# A nanobody against TusB: reading the interface side chain by side chain

The surface this nanobody covers is a short helical stretch and its neighbouring loops on TusB, a sulfurtransferase complex subunit from Methylomonas. It offers charged arginines, polar glutamines and small nonpolar patches of alanine and proline. Every structure and binding effect described here is computed, and none has been measured.

Target sequence: MLHLLSQLPLQAEVFARMAPGDDIVLLDATVCGALRGHQDNRLLQQVMARACQVYAMRDMVEAYGLQAGRLLPGVEPIDYAGLVELTVKHPAIHSWC

Starting nanobody: QVQLQESGGGLVQAGGSLRLSCAASGTLSSDNYMGWYRQAPGKEREFVATIDSDGTAYYADSVKGRFTISRDNAKNTVYLQMNSLKPEDTAVYYCAVYDVELSDYYEDNRYWGQGTQVTVSS

The two are predicted to dock like this:
């Protein structure tokens, strides 16, 4: 399943629904949750330990000044082409607002 | 730093069982995941199972109901009991450790073992 997250703080209940092989995309200001040291890093690390992949939209990463080295290890910046590929990969998509 | 040593791989007939073990040496925080990935020839490494320090287990759909992961925290050892083995389970099995407190700064998320071969013949 593909999960789209657009609000902070990240909710533990939302992450509890994620299964191994799911992909997560941080949209808009949610990319700030992937700044090293942010209070929500623990939730992101726990889903990555469970074999989920976390992505952050590159344009928002740049807009918030989260240069290379400031992102939590394992979070991958993607552009809109990358997002389209994820929407093709997964039959089910869920937006969490 | 953490080093991992796998054992228990081998050749088995379809429908058979194997038990893999992986011992971790070095210091782990109290918040860690120990688990298994596998890589078949010509394919990418794929997730098999992981277990957190509280004993909560997570499985790939392809192995649910056939494989059981467990750990012994006193020995820092994770086990994978593989039952009802199929030829499709043939792969190199890698032990993996994700330490939530240690992987957030300078590491590649996980520590990896060197792998153990599992071959399932029909």
């Amino acid at each position: 399943m593909l999960h789209l997250l657009s609000q902070l703080p990240l909710q533990a209940e939302v992450f509890a629904r994620m299964a191994p092989g799911d992909d997560i995309v941080l949209l808009d200001a949610t990319v700030c949750g992937a700044l090293r040291g942010h209070q929500d890093n623990r939730l992101l690390q726990q889903v990555m330990a469970r074999a989920c992949q976390v992505y952050a939209m590159r344009d928002m990463v740049e807009a918030y000044g989260l240069q290379a080295g400031r992102l939590l290890p394992g979070v991958e910046p993607i552009d809109y082409a990358g997002l389209v590929e994820l929407t093709v990969k997964h039959p089910a998509i869920h937006s969490w607002c | 730093q953490v080093q991992l040593q796998e054992s228990g791989g081998g050749l088995v007939q379809a429908g058979g069982s194997l038990r893999l073990s992986c011992a971790a040496s070095g210091t782990l925080s109290s918040d860690n995941y120990m688990g298994w990935y596998r890589q078949a020839p010509g394919k990418e490494r794929e997730f098999v199972a992981t277990i957190d320090s509280d004993g909560t287990a997570y499985y790939a759909d392809s192995v649910k109901g056939r494989f059981t992961i467990s750990r012994d925290n006193a020995k820092n050892t994770v086990y994978l009991q593989m039952n009802s083995l199929k030829p499709e389970d043939t792969a190199v099995y890698y032990c993996a450790v994700y330490d939530v407190e240690l992987s957030d700064y300078y590491e590649d998320n996980r520590y990896w073992g060197q792998g153990t071969q599992v071959t399932v013949s029909s």

Numbering runs sequentially along each chain and follows no antibody scheme. At the start, binder Y33 in CDR1 lies against target A49 and R50, and Y58 in CDR2 also meets that arginine. Binder D31 forms a salt bridge with target R42, while framework F47 covers target P20 and A51. From CDR3, Y98, V100 and R110 reach the target between Q45 and A49.

Each step is compared with the working design, the best predicted binder up to that point. Mutations are always in the binder.

## Position 33 and the surrounding loops

Step 1. Binder Y33 rests its ring against target A49 and R50. What happens with Y33L, which substitutes a branched hydrocarbon?

Result: The variant is predicted to bind far worse, and the model can no longer place it reliably on the target. Leucine is nonpolar but lacks tyrosine's flat face and hydroxyl, so hydrophobicity alone seems insufficient here.

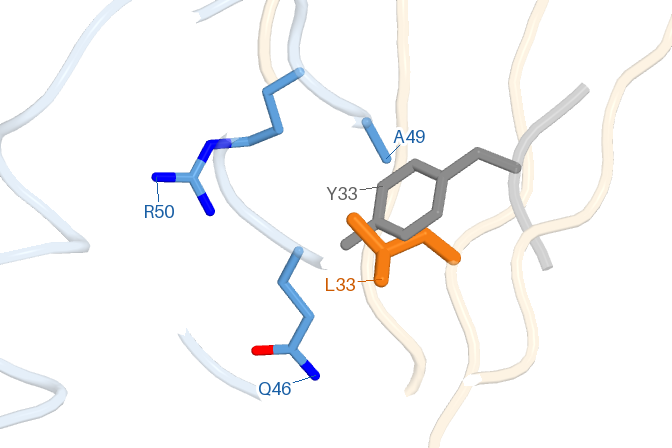
Y33L beside target Q46, A49 and R50, with the old side chain gray, the new one orange and target residues blue. In every panel, a dashed line is a polar contact in that particular model; the text follows the consensus of the predictions, so the two can differ.

Step 2. Binder D104, in CDR3, only grazes target R36, Q45, L72 and P73. What does removing its charge with D104N do?

Result: Predicted binding is essentially unchanged, so the working design stays. N104 makes a hydrogen bond to target Q45, while binder Y98 loses contact with target M48. The two may offset each other, or both may matter little.

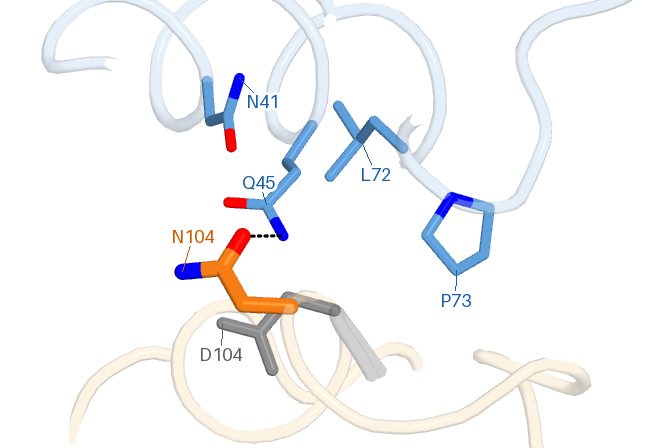
D104N with target N41, Q45, L72 and P73.

Step 3. Binder Y59 in CDR2 brushes target P20, and N109 in CDR3 brushes target M48, P73 and G74. How do Y59I and N109T fare together?

Result: The pair is computed to be unfavorable and is dropped. I59 stays marginally in touch with target P20, and T109 has no lasting contact. Such faint changes do not explain the loss or identify its source.

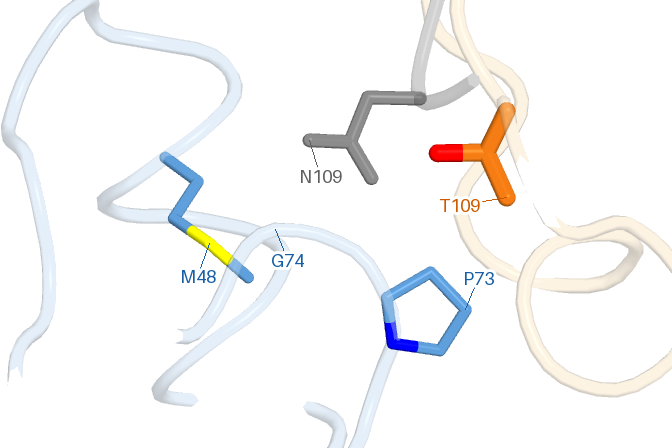
N109T with target M48, P73 and G74.

Step 4. Binder Y33 meets target A49 and R50, Y58 leans on target R50, and R110 hydrogen-bonds to the backbone of target M48. What follows from Y33G, Y58F and R110K?

Result: This is a far poorer predicted binder, with no trustworthy placement. Glycine removes the whole side chain at 33, a plausible cause given step 1, though the lost hydroxyl at 58 and the shorter cation at 110 may contribute.

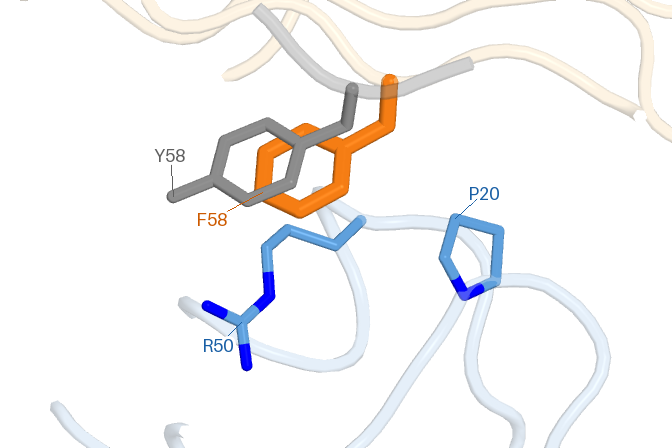
Y58F with target P20 and R50.

Step 5. Binder D31 pairs with target R42, Y33 covers target A49 and R50, and S103 skims target Q45 and P73. What is the effect of D31E, Y33R and S103N?

Result: The set is predicted to be very harmful, leaving the binding arrangement uncertain. Glutamate keeps the negative charge at 31, but arginine at 33 would bring a positive charge near target R50. Repulsion is a possible reason, untested on its own.

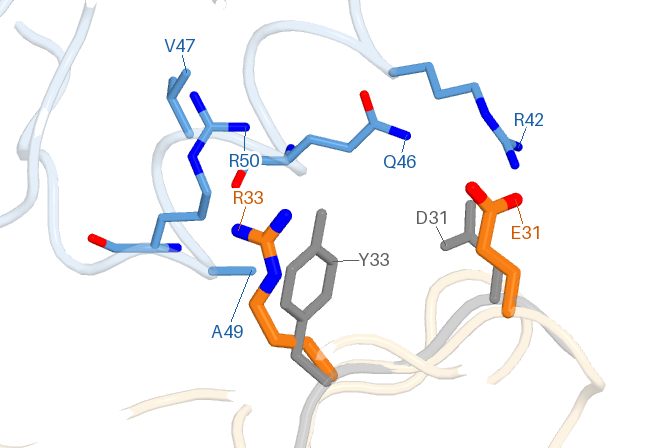
Y33R and D31E, laid onto the earlier design's pose, with target R42, Q46, A49 and R50.

Step 6. Binder Y33 sits over target A49 and R50, and R110 reaches the backbone of target M48. How do the small polar substitutions Y33N and R110T compare?

Result: Predicted binding is much worse, and no dependable complex emerges. Both side chains shrink, probably leaving the area around target A49 poorly covered. The starting nanobody remains the working design.

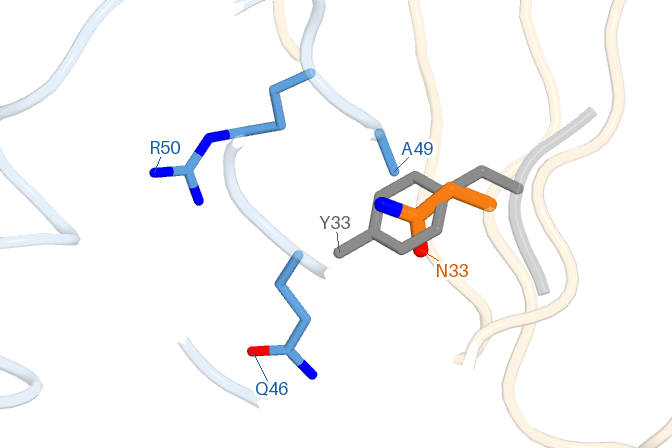
Y33N with target Q46, A49 and R50.

## CDR3 and the aromatic residues beside it

Step 7. Binder R110 donates a hydrogen bond to the backbone of target M48. What happens when R110W puts an indole ring there?

Result: The variant is predicted to bind better and becomes the working design. W110 settles against target A49, binder Y58 gains contact with target P20, and V100 gains contact with target Q46. Gone are the arginine's hydrogen bond, V100's backbone hydrogen bond to target Q45 and Y98's contact with target M48.

Covering alanine's methyl group with a broad ring is apparently worth more than what is given up. Hydrogen bonds near a protein surface compete with water, so losing them can cost little.

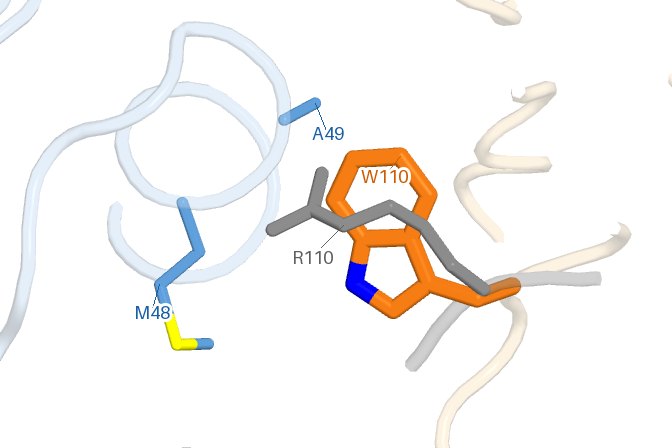
R110W with target M48 and A49.

Step 8. Binder Y33 now touches target Q46, A49 and R50, Y58 touches target P20 and R50, and L102 grazes target R42. What comes of Y33F, Y58I and L102Y?

Result: The combination is computed to be strongly unfavorable, and its position on the target is unresolved. Phenylalanine keeps the ring at 33, so the hydroxyl may matter, but the lost ring at 58 or the added bulk at 102 could equally be responsible.

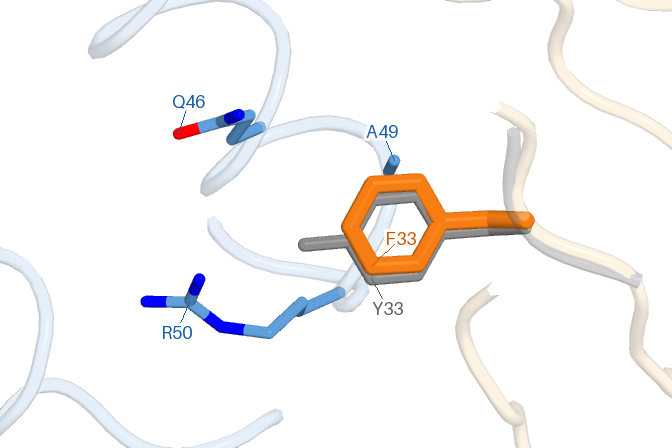
Y33F, laid onto the earlier design's pose, with target Q46, A49 and R50.

Step 9. Binder E101 and N109 lightly touch target Q45, and D108 lightly touches target P73. How does CDR3 respond to E101N, D108I and N109Y?

Result: The variant is a much poorer predicted binder. Yet N101 hydrogen-bonds to target R42, Y109 meets target P73, and binder Y106 gains contact with target R36, while I108 finds no stable partner. These contacts do not account for the decline. Removing negative charge near an arginine-rich surface, or disturbing the loop's shape, might.

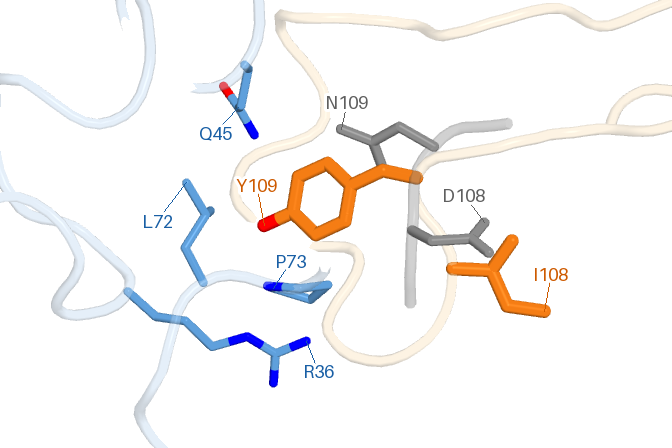
N109Y and D108I with target R36, Q45, L72 and P73.

Step 10. Binder Y33 spans target Q46, A49 and R50, whereas Y105 just reaches target R36. What do Y33S and Y105L do?

Result: They are predicted to be very harmful, and the model finds no convincing fit. Serine has a hydroxyl but neither the reach nor the surface of tyrosine. Position 33 is the likelier cause, since Y105 makes so little contact here.

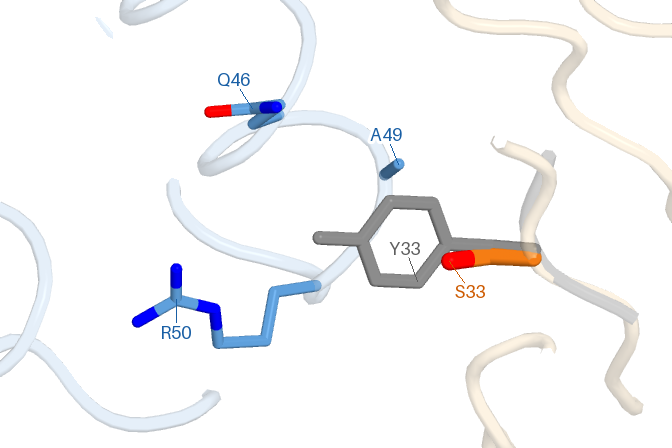
Y33S with target Q46, A49 and R50.

Step 11. Binder Y58 lies against target P20 and R50, Y98 against target Q45 and A49, and Y105 at the edge of target R36. What about Y58H, Y98W and Y105E?

Result: This design is predicted to bind far worse and cannot be positioned with confidence. Positions 58 and 98 both stay aromatic, so ring size and shape may matter, although the new charge at 105 clouds that inference.

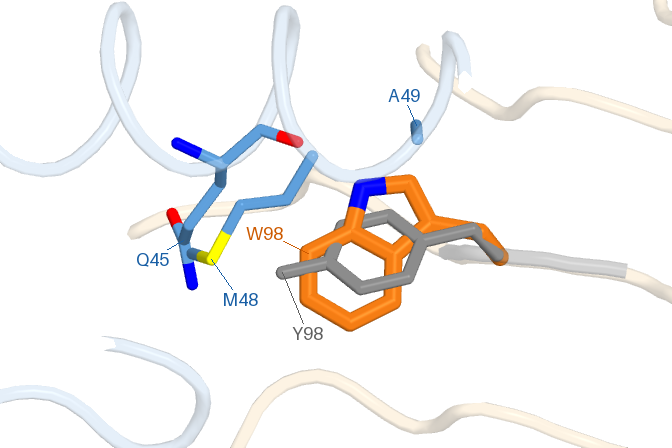
Y98W, laid onto the earlier design's pose, with target Q45, M48 and A49.

Step 12. Binder Y33 and Y98 share target A49, with Y33 also on target Q46 and R50 and Y98 on target Q45, which binder E101 brushes. What follows from Y33R, Y98R and E101T?

Result: The trio is computed to be highly unfavorable, with no reliable docking. It exchanges rings for cations and removes an acid, which probably suits neither the nonpolar target A49 nor the nearby arginines. The working design still carries R110W alone.

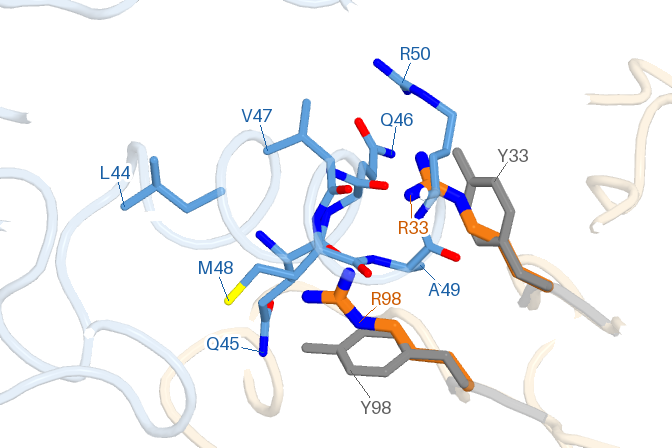
Y33R and Y98R, laid onto the earlier design's pose, with target Q45, Q46, A49 and R50.

## The first half of CDR3

Step 13. Binder D99 has no persistent contact with the target, and E101 only skims target Q45. What is the effect of D99L and E101D?

Result: The pair is predicted to be helpful, and both mutations join the working design. L99 still makes no regular contact and D101 still skims target Q45, but binder L102 now rests against target N41. The mutated residues' own contacts do not explain the gain. A change in loop shape is possible, and neither mutation can be credited separately.

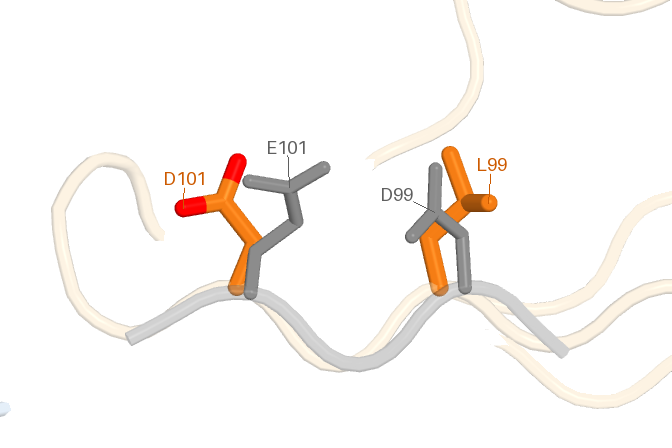
E101D and D99L, with no target residue close enough to be drawn.

Step 14. Binder Y98 lies across target Q45 and A49. What happens when Y98V makes it smaller?

Result: The variant is a poorer predicted binder, so tyrosine stays. V98 keeps the contact with target A49 but not Q45, and binder V100 loses Q45 too. The longer ring probably bridges the two target residues and helps seat the adjoining loop.

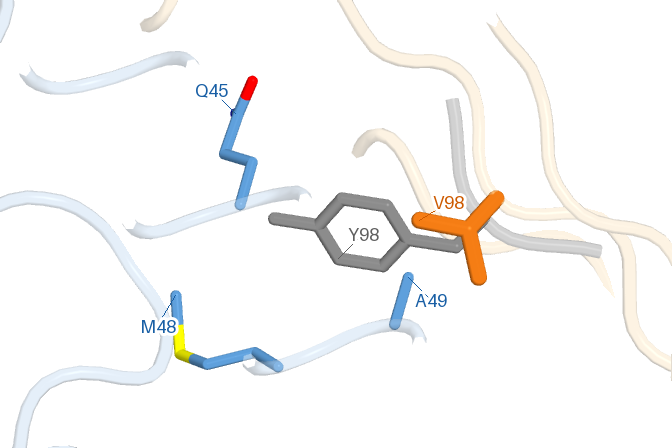
Y98V with target Q45, M48 and A49.

Step 15. Binder V100 sits against target R42 and Q45, and L102 against target N41 and R42. How do V100T and L102F fare?

Result: Predicted binding is far worse. T100 only grazes valine's former partners, F102 loses steady hold of the target, and binder D31 loses a hydrogen bond it had been making to target Q46. Threonine's hydroxyl may suit the hydrocarbon stems of arginine and glutamine less well than valine's methyl, or the ring at 102 may not fit.

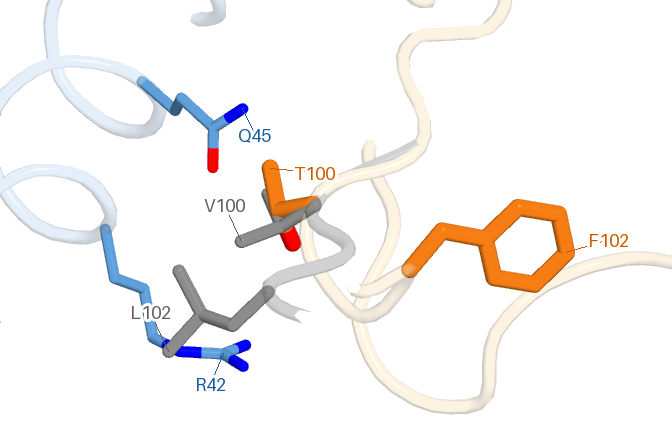
L102F and V100T, with the old binder laid onto the new pose, beside target R42 and Q45.

## The loops facing the target's arginines

Step 16. Binder Y58 leans on target R50. Y105 now lies against target R36 and also makes a backbone hydrogen bond with it. What do Y58L and Y105D bring?

Result: The mutations are predicted to be very harmful, and the complex becomes poorly defined. Each removes a ring from beside an arginine, whose flat charged group often associates well with aromatics. This step cannot separate the two losses.

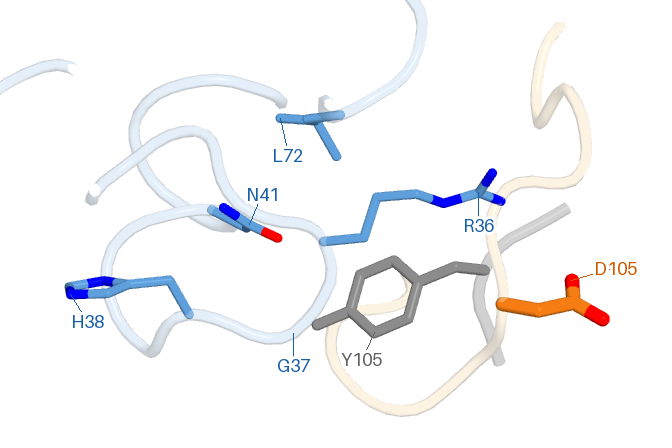
Y105D, laid onto the earlier design's pose, with target R36, H38 and N41.

Step 17. Binder D31 forms a salt bridge with target R42 and a hydrogen bond with target Q46. Y33 covers target Q46, A49 and R50, and Y106 makes a backbone hydrogen bond with target R36. What follows from D31N, Y33D and Y106K?

Result: This is a far poorer predicted binder, lacking any secure placement. Plausible costs include the lost salt bridge, the missing ring at 33 and a new cation near target R36.

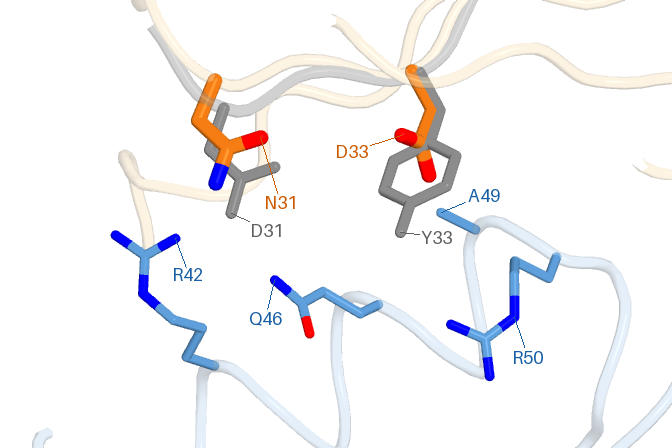
Y33D and D31N, laid onto the earlier design's pose, with target R42, Q46, A49 and R50.

Step 18. Binder D31 engages target R42 and Q46, while Y105 engages target R36. What is the effect of D31Q with Y105D?

Result: The variant is predicted to bind worse and is set aside. Q31 hydrogen-bonds to target R42 and Q46 and rests against the latter, but cannot form a salt bridge. D105 only brushes target R36. Either the lost charge pairing or the lost ring could be the cost. Since Y105D is compatible with a defined complex here, Y58L becomes the stronger suspect in step 16.

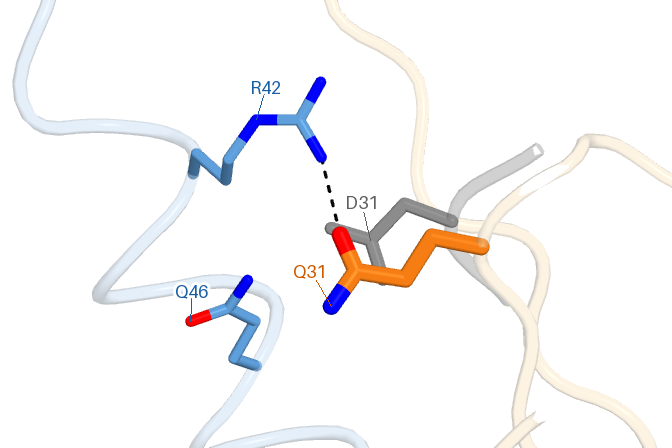
D31Q with target R42 and Q46.

Step 19. Binder V100 touches target R42 and Q45, L102 touches target N41 and R42, and D104 has no consistent partner. What happens with V100I, L102D and D104G?

Result: The combination is computed to be favorable, and all three mutations are carried forward. I100 extends valine's contacts to target Q46, D102 forms a salt bridge with target R42, and G104 makes a backbone hydrogen bond with target R36. Binder N109 gains a hydrogen bond to target Q45, while D31 loses its own to target Q46.

Isoleucine plausibly fills more space along the helix, aspartate complements the arginine's charge, and glycine may let the loop bend toward the target. Their individual shares are unknown.

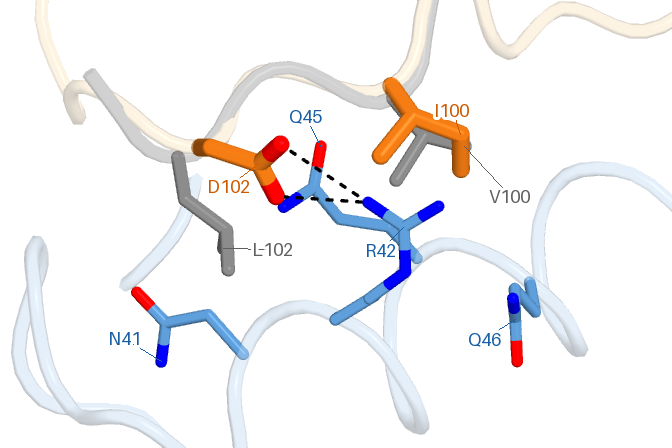
V100I and L102D with target N41, R42, Q45 and Q46.

## What this surface asks of a binder

The best design overall carries D99L, V100I, E101D, L102D, D104G and R110W, all in CDR3. It is predicted to bind far better than the starting nanobody, and its interface is modelled with confidence.

Final nanobody: QVQLQESGGGLVQAGGSLRLSCAASGTLSSDNYMGWYRQAPGKEREFVATIDSDGTAYYADSVKGRFTISRDNAKNTVYLQMNSLKPEDTAVYYCAVYLIDDSGYYEDNWYWGQGTQVTVSS

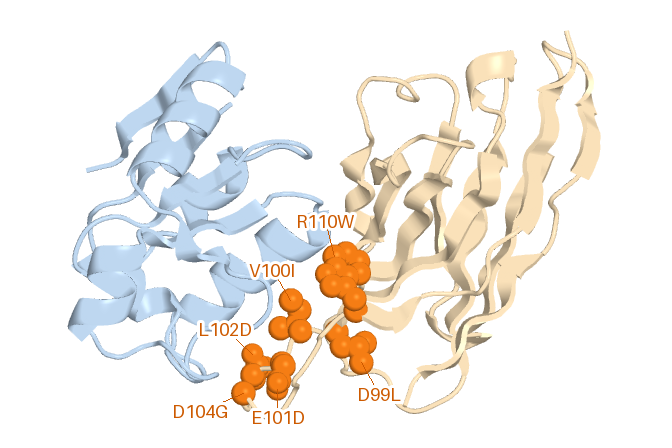
The whole final complex, with the target pale blue, the binder pale orange and side chains that differ from the start as orange spheres.

The predictions favor aromatic cover around target A49 and R50. Binder Y33, Y98 and W110 all meet the alanine, and each position is supported by a single mutation. Binder Y58 adds a ring against target R50, though it is only ever changed alongside other residues. Framework F47 covers target P20 and A51 and is untested.

Toward target R42, the predictions favor acids at binder positions 31 and 102, with a branched nonpolar residue at 100 lying along the helix. Polar contacts complete the interface: binder D101 and N109 hydrogen-bond with target Q45, and G104 and Y106 make backbone hydrogen bonds with target R36. The evidence for these choices comes from combined mutations and is less certain.

Above all, the predictions argue against replacing binder Y33, since every variant that does so is a far poorer predicted binder. They also discourage shrinking Y98 and, more tentatively, removing the ring at 58, neutralizing D31 or bringing positive charge near the target's arginines. A new hydrogen bond is not enough to recommend a mutation, because several appear here without any predicted gain.